The target was a MADS-box domain-containing protein from Pentapetalae.

Target sequence: MTRKRIEIKKIENLSARQVTFTKRRRGLIKKAHQLSTLCDAEIALIIFSSTGKLFEFSSSRSYSEESET

Starting minibinder sequence: SDEEEERNKPFLIAIIFDEIEDPEFLERLKRLGMRRARRMARRSGGARTLVLIQDTDGGPFGSILIEGNNITYRPAQ

Folding the sequences together gives this model.
Amino acid sequence: MTRKRIEIKKIENLSARQVTFTKRRRGLIKKAHQLSTLCDAEIALIIFSSTGKLFEFSSSRSYSEESET
Amino acid sequence: SDEEEERNKPFLIAIIFDEIEDPEFLERLKRLGMRRARRMARRSGGARTLVLIQDTDGGPFGSILIEGNNITYRPAQ
């Protein structure tokens, strides 16, 4: 730690944070599917993790369909 | 196919940030996300596109409406 006072916030094991993000991302994708059906709209998600990693999802059937884990 | 509703179908893009606390880093990612969202909107054939910007920790929400070359910002609430 530097002399700069940086509060250690709710920092847990990196593995635990990655697992929680993975579950949250999957939930968002499921929600996007539901919204696409309810609103008759094309839905896309652009999701950035805490480290800036990019994940994309699209529910469109008219131009491209991509499945995500 | 050549359905009228497909041509009028709205396109919603949500840009979601998970646990990003550094405001400068978040701002960089917002710009990157917007660039990616514009690319997606162009690929959809110019459909009217609503972009939602959301923080998973309940931060402020805003939206951006893209209509061809027009970009309109709508603040949260």

Every structure and every effect on binding described here was predicted by computer rather than measured.

## Step 1: I20L

Binder Ile20, in the loop after the first strand, rested against target Ser50. With leucine in its place, the design badly underperformed the start in silico. The complex could not be modelled with confidence, so there were no reliable contacts to explain the loss. The loop may have depended on isoleucine's beta-branched shape, but that was only a guess. The starting design remained the baseline.

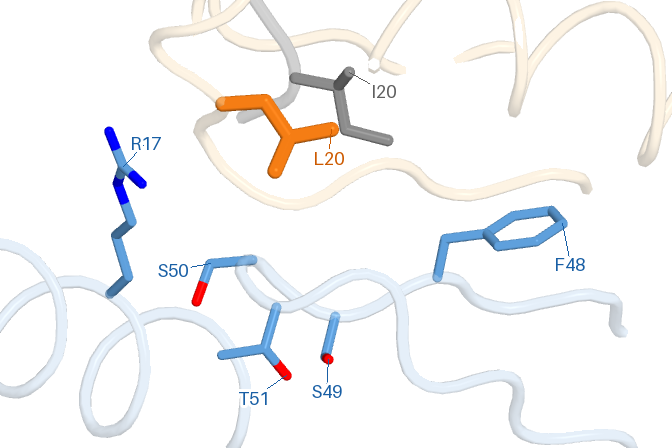
I20L near target Arg17 and Phe48 through Thr51, with the old side chain in gray, the new one in orange and target residues in blue. The close-ups each come from a single predicted structure, whose polar contacts are dashed; a bond that most other predictions lack is treated as absent in the text.

## Step 2: G46K

This swap put lysine at binder Gly46, a loop residue with no consistent target contact. The modelled interaction got stronger, and G46K joined the baseline. Lys46 formed a salt bridge with target Glu42, while binder Asp18 traded its backbone hydrogen bond to target Ser50 for a packing contact. The gain probably came from placing a positive charge within reach of the glutamate.

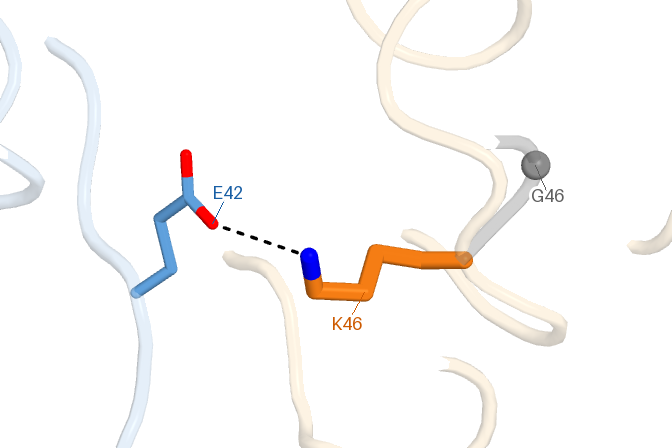
G46K shown with target Glu42.

## Step 3: E19M

Glu19, a binder loop residue salt-bridged to target Arg17, became methionine. The swap was predicted to be neutral and was not kept. Methionine lay against Arg17, and neighboring binder Asp18 regained a salt bridge to target Arg24 and its backbone hydrogen bond to Ser50. Together these may have made up for the lost charge pair.

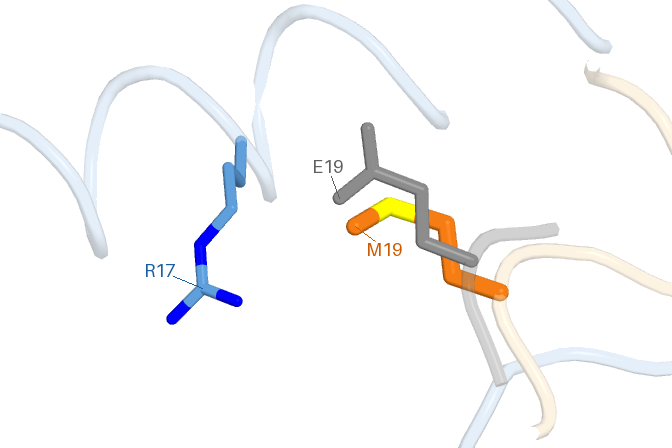
E19M beside target Arg17.

## Step 4: F11D

In the binder's first strand, Phe11 leaned on target Glu42 and Ala44. Replacing it with aspartate was predicted to be deleterious, so the baseline stood. Asp11 touched target Ala41 and hydrogen-bonded to the Glu42 backbone, but binder Pro10 lost its own backbone bond to Glu42, and binder Lys9 lost its salt bridge to target Asp40. Removing an aromatic surface and adding negative charge beside an acidic patch likely both hurt.

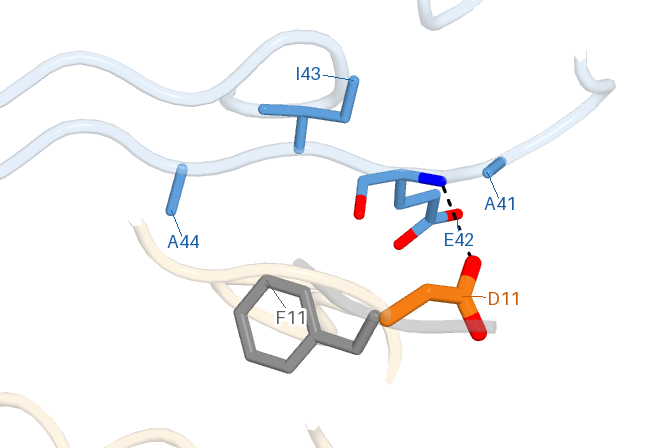
F11D alongside target Ala41, Glu42, Ile43 and Ala44.

## Step 5: T56M

Binder loop residue Thr56, which had no dependable target contact in the baseline, was changed to methionine. The variant outperformed the baseline in silico and replaced it. Met56 reached target Phe21, Arg24 and Leu28, and binder Ile13 picked up a contact with target Ala44. A long, flexible, nonpolar side chain seemed well suited to this helix face, where an aromatic ring, a leucine and the hydrocarbon stem of an arginine offered surface to bury.

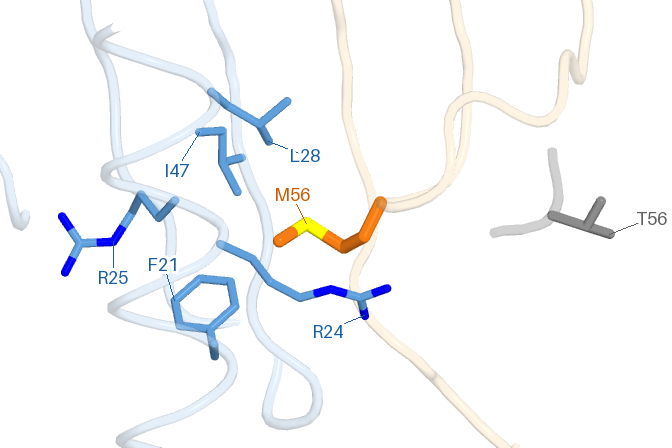
T56M, with the old binder laid onto the new pose, near target Phe21, Arg24, Arg25, Leu28 and Ile47.

## Step 6: I16A

Ile16, in the binder's first strand, contacted target Leu28 and Ile47, and its backbone paired with Ile46 and Phe48. Trimming it to alanine weakened the modelled interaction, and isoleucine stayed. The backbone hydrogen bonds survived, but the side-chain contacts disappeared. Binder Met56 extended its contacts to target Arg25 and Ile47, apparently without replacing the hydrophobic burial that isoleucine had supplied.

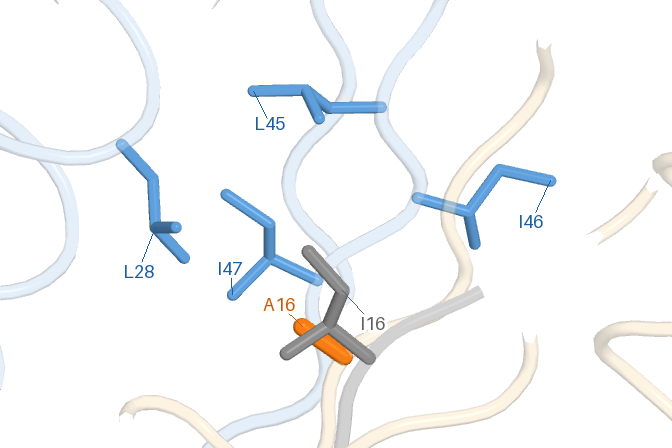
I16A facing target Leu28, Leu45, Ile46 and Ile47.

## Step 7: R36M

Arg36, on the binder's second helix, made a salt bridge with target Glu56. Methionine here was predicted to be harmless, though it was not adopted. Met36 settled against target Ile46, Leu54 and Glu56, while binder Leu29 lost touch with target Gly52 and binder Met40 with target Glu56. The new packing plausibly just balanced the salt bridge and contacts given up.

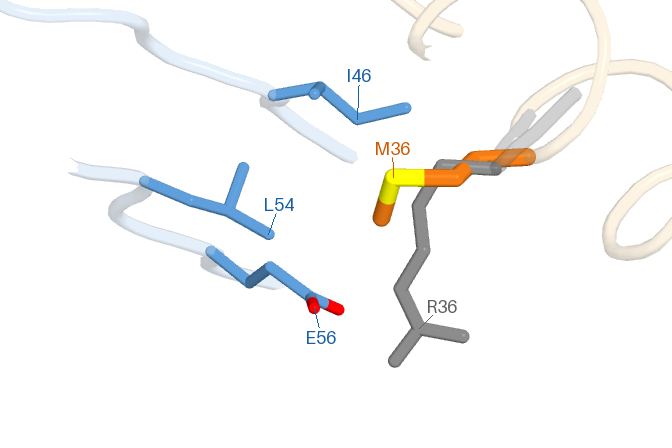
R36M with target Ile46, Leu54 and Glu56.

## Step 8: K9R

Binder Lys9, in the loop before the first strand, paired with target Asp40 and was swapped for arginine. The modelled interaction hardly changed, and the baseline kept lysine. Arg9 preserved the salt bridge and added some packing against Asp40, suggesting that the positive charge mattered more than which side chain carried it.

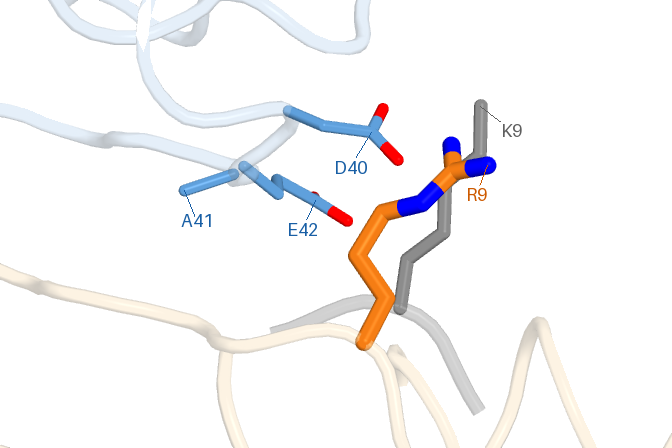
K9R near target Asp40, Ala41 and Glu42.

## Step 9: L32Q

On the binder's second helix, Leu32 sat against target Phe48. The glutamine variant performed about as well as the baseline in silico and was not carried forward. Gln32 still met the ring, although binder Ile13 lost its contact with target Ala44. Glutamine's methylene groups may have provided enough of the same surface for the polar tip to be tolerated.

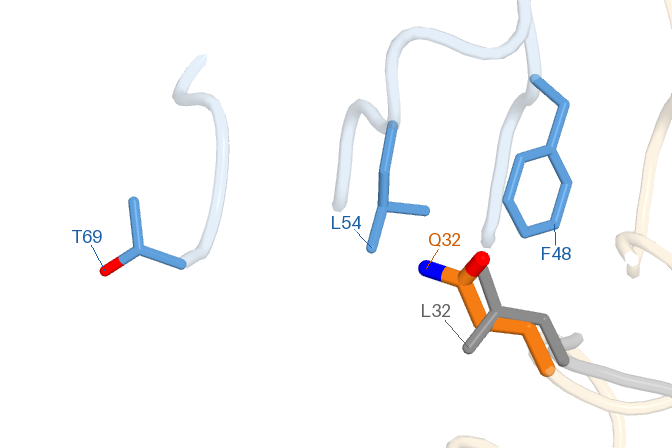
L32Q shown with target Phe48, Leu54 and Thr69.

## Step 10: R38I

Isoleucine replaced Arg38, a residue on the binder's second helix that made no lasting contact with the target. The swap was predicted to be beneficial and entered the baseline alongside G46K and T56M.

Ile38 did not engage the target either. Elsewhere, binder Arg36 gained a contact with target Leu54, and the Met56 backbone hydrogen-bonded to target Arg24, while binder Ile16 and Met40 lost contact with target Ile47 and Glu56, respectively. These mixed changes did not clearly explain the gain, which may have come indirectly from how the helix sat.

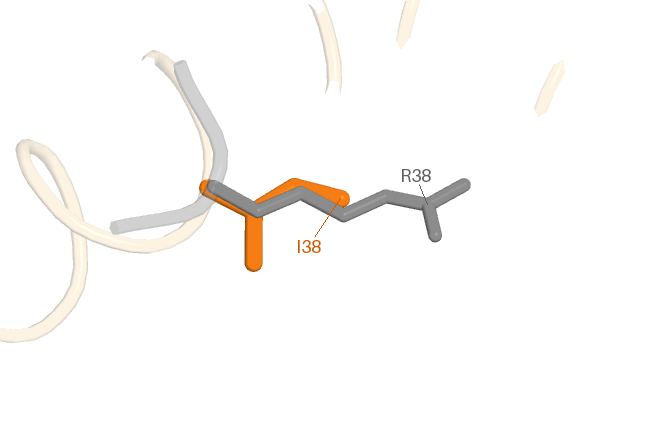
R38I, with no target residue close enough to be drawn.

## Step 11: R36Q

Binder Arg36, now touching target Leu54 as well as pairing with Glu56, was changed to glutamine. The predicted effect was neutral, so arginine remained. Gln36 hydrogen-bonded to Glu56 and lay against both it and target Ile46, and binder Met40 regained its Glu56 contact. As with methionine at this position, other interactions seemed able to stand in for the salt bridge.

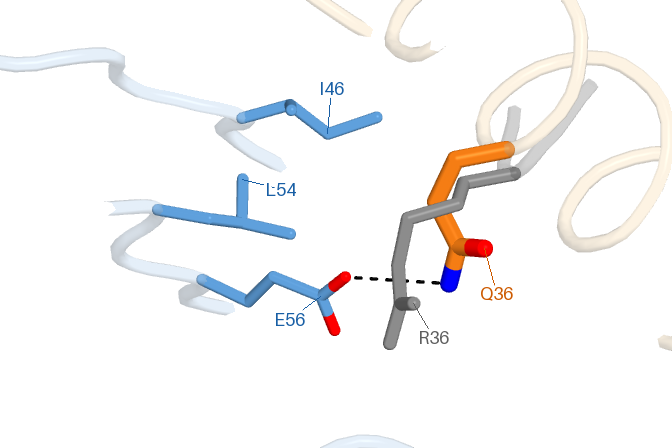
R36Q beside target Ile46, Leu54 and Glu56.

## Step 12: F17R

Binder Phe17, at the end of the first strand, lay against target Phe48. Arginine in its place was predicted to be very harmful and was not kept. The new side chain only grazed Phe48, and the sole added contact was between binder Met56 and target Arg25. The likely cost was losing the contact between aromatic rings while bringing a charged group to a hydrophobic part of the interface.

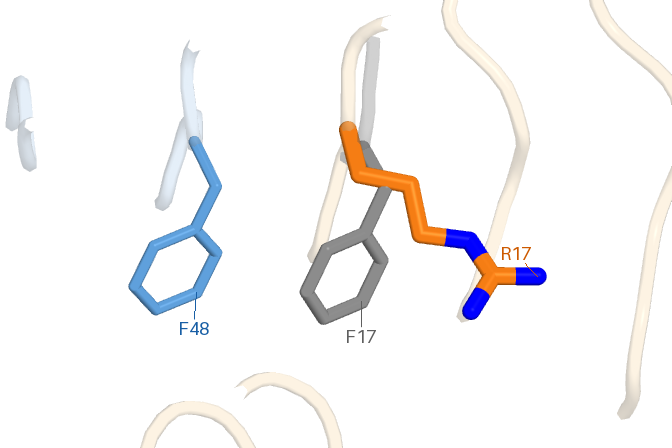
F17R next to target Phe48.

## Step 13: I13V

Ile13, in the binder's first strand, touched target Ala44 and Ile46. Shortening it to valine left the modelled interaction about as strong as before, and the baseline did not change. Val13 reached the same residues. Both side chains are beta-branched, nonpolar and comfortable in strands, so isoleucine's extra carbon apparently contributed little.

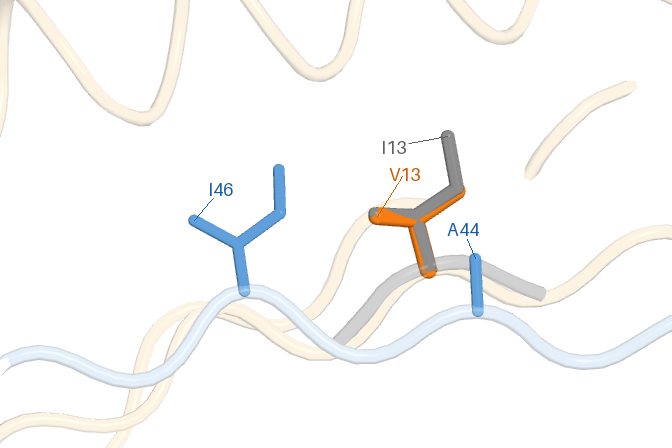
I13V with target Ala44 and Ile46.

## Step 14: G33M

Gly33, on the binder's second helix, only brushed target Ile46 and Phe48. With methionine there, the design underperformed in silico, and glycine was retained. Met33 did contact Phe48, and binder Ile16 regained target Ile47. However, binder Ile13, Ile15 and Phe25 lost their contacts with target Ile46, Phe48 and Thr51, respectively. The added bulk probably acted as a wedge where glycine had let the surrounding residues sit close.

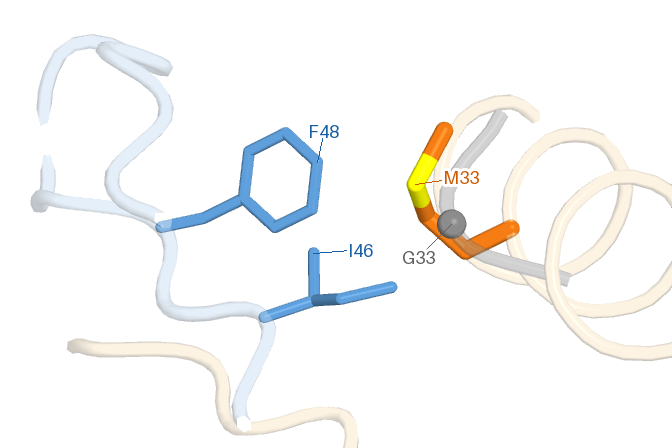
G33M facing target Ile46 and Phe48.

## Step 15: M56R

Binder Met56 covered target Phe21, Arg24 and Leu28 from its loop and made a backbone hydrogen bond to Arg24. After a swap to arginine, the modelled interaction got much weaker, so methionine stayed. Arg56 kept the hydrogen bond and the contact with Arg24, but it let go of Phe21 and Leu28 and put its positive charge close to that of Arg24. Repulsion and lost hydrophobic burial likely acted together, so length alone did not seem to be enough here.

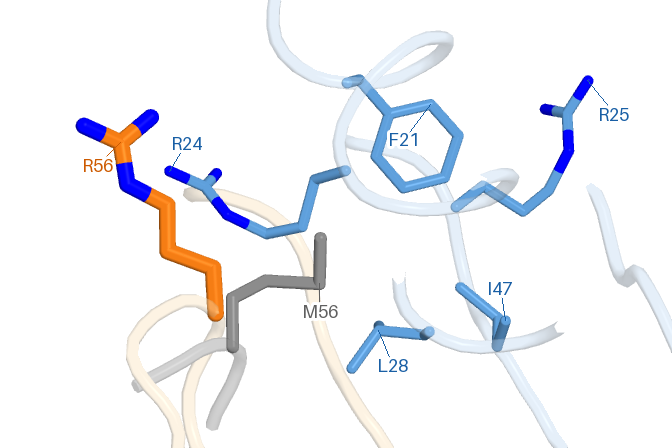
M56R near target Phe21, Arg24, Arg25, Leu28 and Ile47.

## Step 16: I16W

Binder Ile16, touching target Leu28 and backbone-paired with Ile46 and Phe48, became tryptophan. This was predicted to be strongly deleterious, and the baseline held. Trp16 kept the backbone bonds and reached target Phe21, Arg24, Leu28 and Ile47, but binder Met56 lost its packing against Phe21, Arg24 and Leu28. The large ring appeared to crowd methionine off the helix. Taken with I16A, this pointed to a site that suited a medium-sized hydrophobic residue.

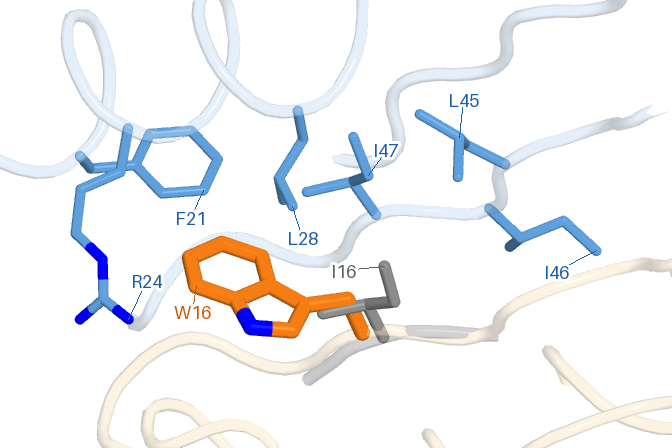
I16W among target Phe21, Arg24, Leu28, Leu45, Ile46 and Ile47.

## Step 17: A14R

Ala14, in the binder's first strand, made backbone hydrogen bonds with target Ala44 and Ile46. Swapping it for arginine was predicted to be harmless but no real help, and alanine was kept. Arg14 preserved those bonds and added a contact with target Leu45. This position seemed to contribute mainly through its backbone, with room for a longer side chain.

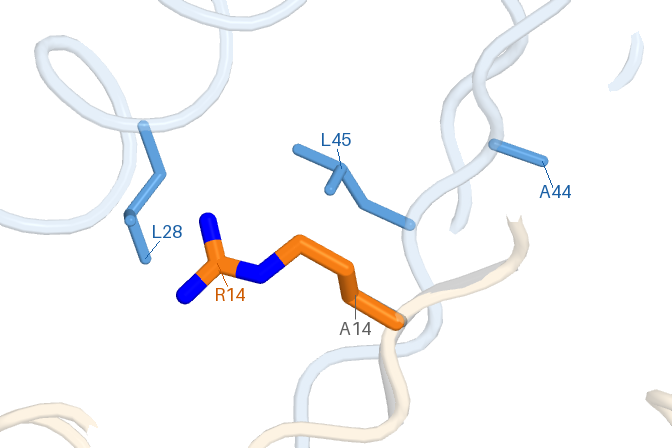
A14R shown with target Leu28, Ala44 and Leu45.

## The best design and what the target wanted

The best design was the baseline from step 10, G46K/R38I/T56M, which far outperformed the start in silico.

Final sequence: SDEEEERNKPFLIAIIFDEIEDPEFLERLKRLGMRRAIRMARRSGKARTLVLIQDMDGGPFGSILIEGNNITYRPAQ

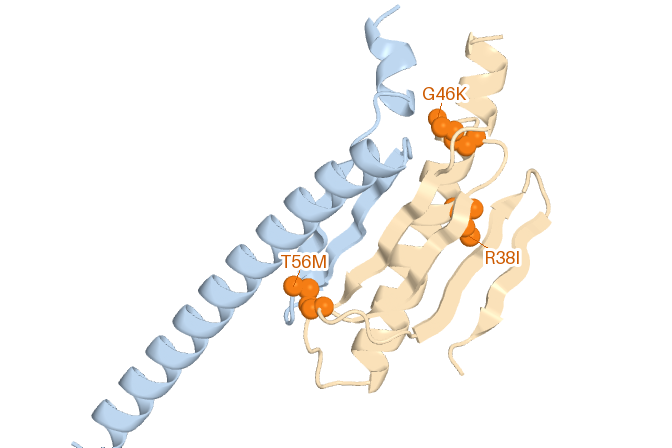
The whole final complex, with the target in pale blue, the binder in pale orange and the side chains changed by G46K/R38I/T56M as orange spheres.

The predictions favored a binder whose residues Pro10 to Asp18 ran alongside the target's Glu42 to Phe48 strand, paired through the backbone. Binder Phe11, Ile13, Ile15 and Phe17 supplied the nonpolar surface over target Ala44, Ile46 and Phe48. Phenylalanine was preferred over the charged residues tried at 11 and 17, and position 16 did best with a medium-sized hydrophobic side chain facing target Leu28.

Around that strand, the models favored a flexible nonpolar residue at binder position 56 for the target's Phe21, Arg24 and Leu28 patch, and a positive charge at 46 opposite target Glu42. They also preferred glycine at 33 and, for less clear reasons, isoleucine at 20 and 38. Binder positions 9, 13, 14, 19, 32 and 36 tolerated the swaps tried.

The predictions argued against negative charge near target Asp40 and Glu42, positive charge near target Arg24, and stripping away hydrophobic contacts along the strand. They also disfavored bulk that won contacts for one residue at the expense of others, as at binder positions 16 and 33.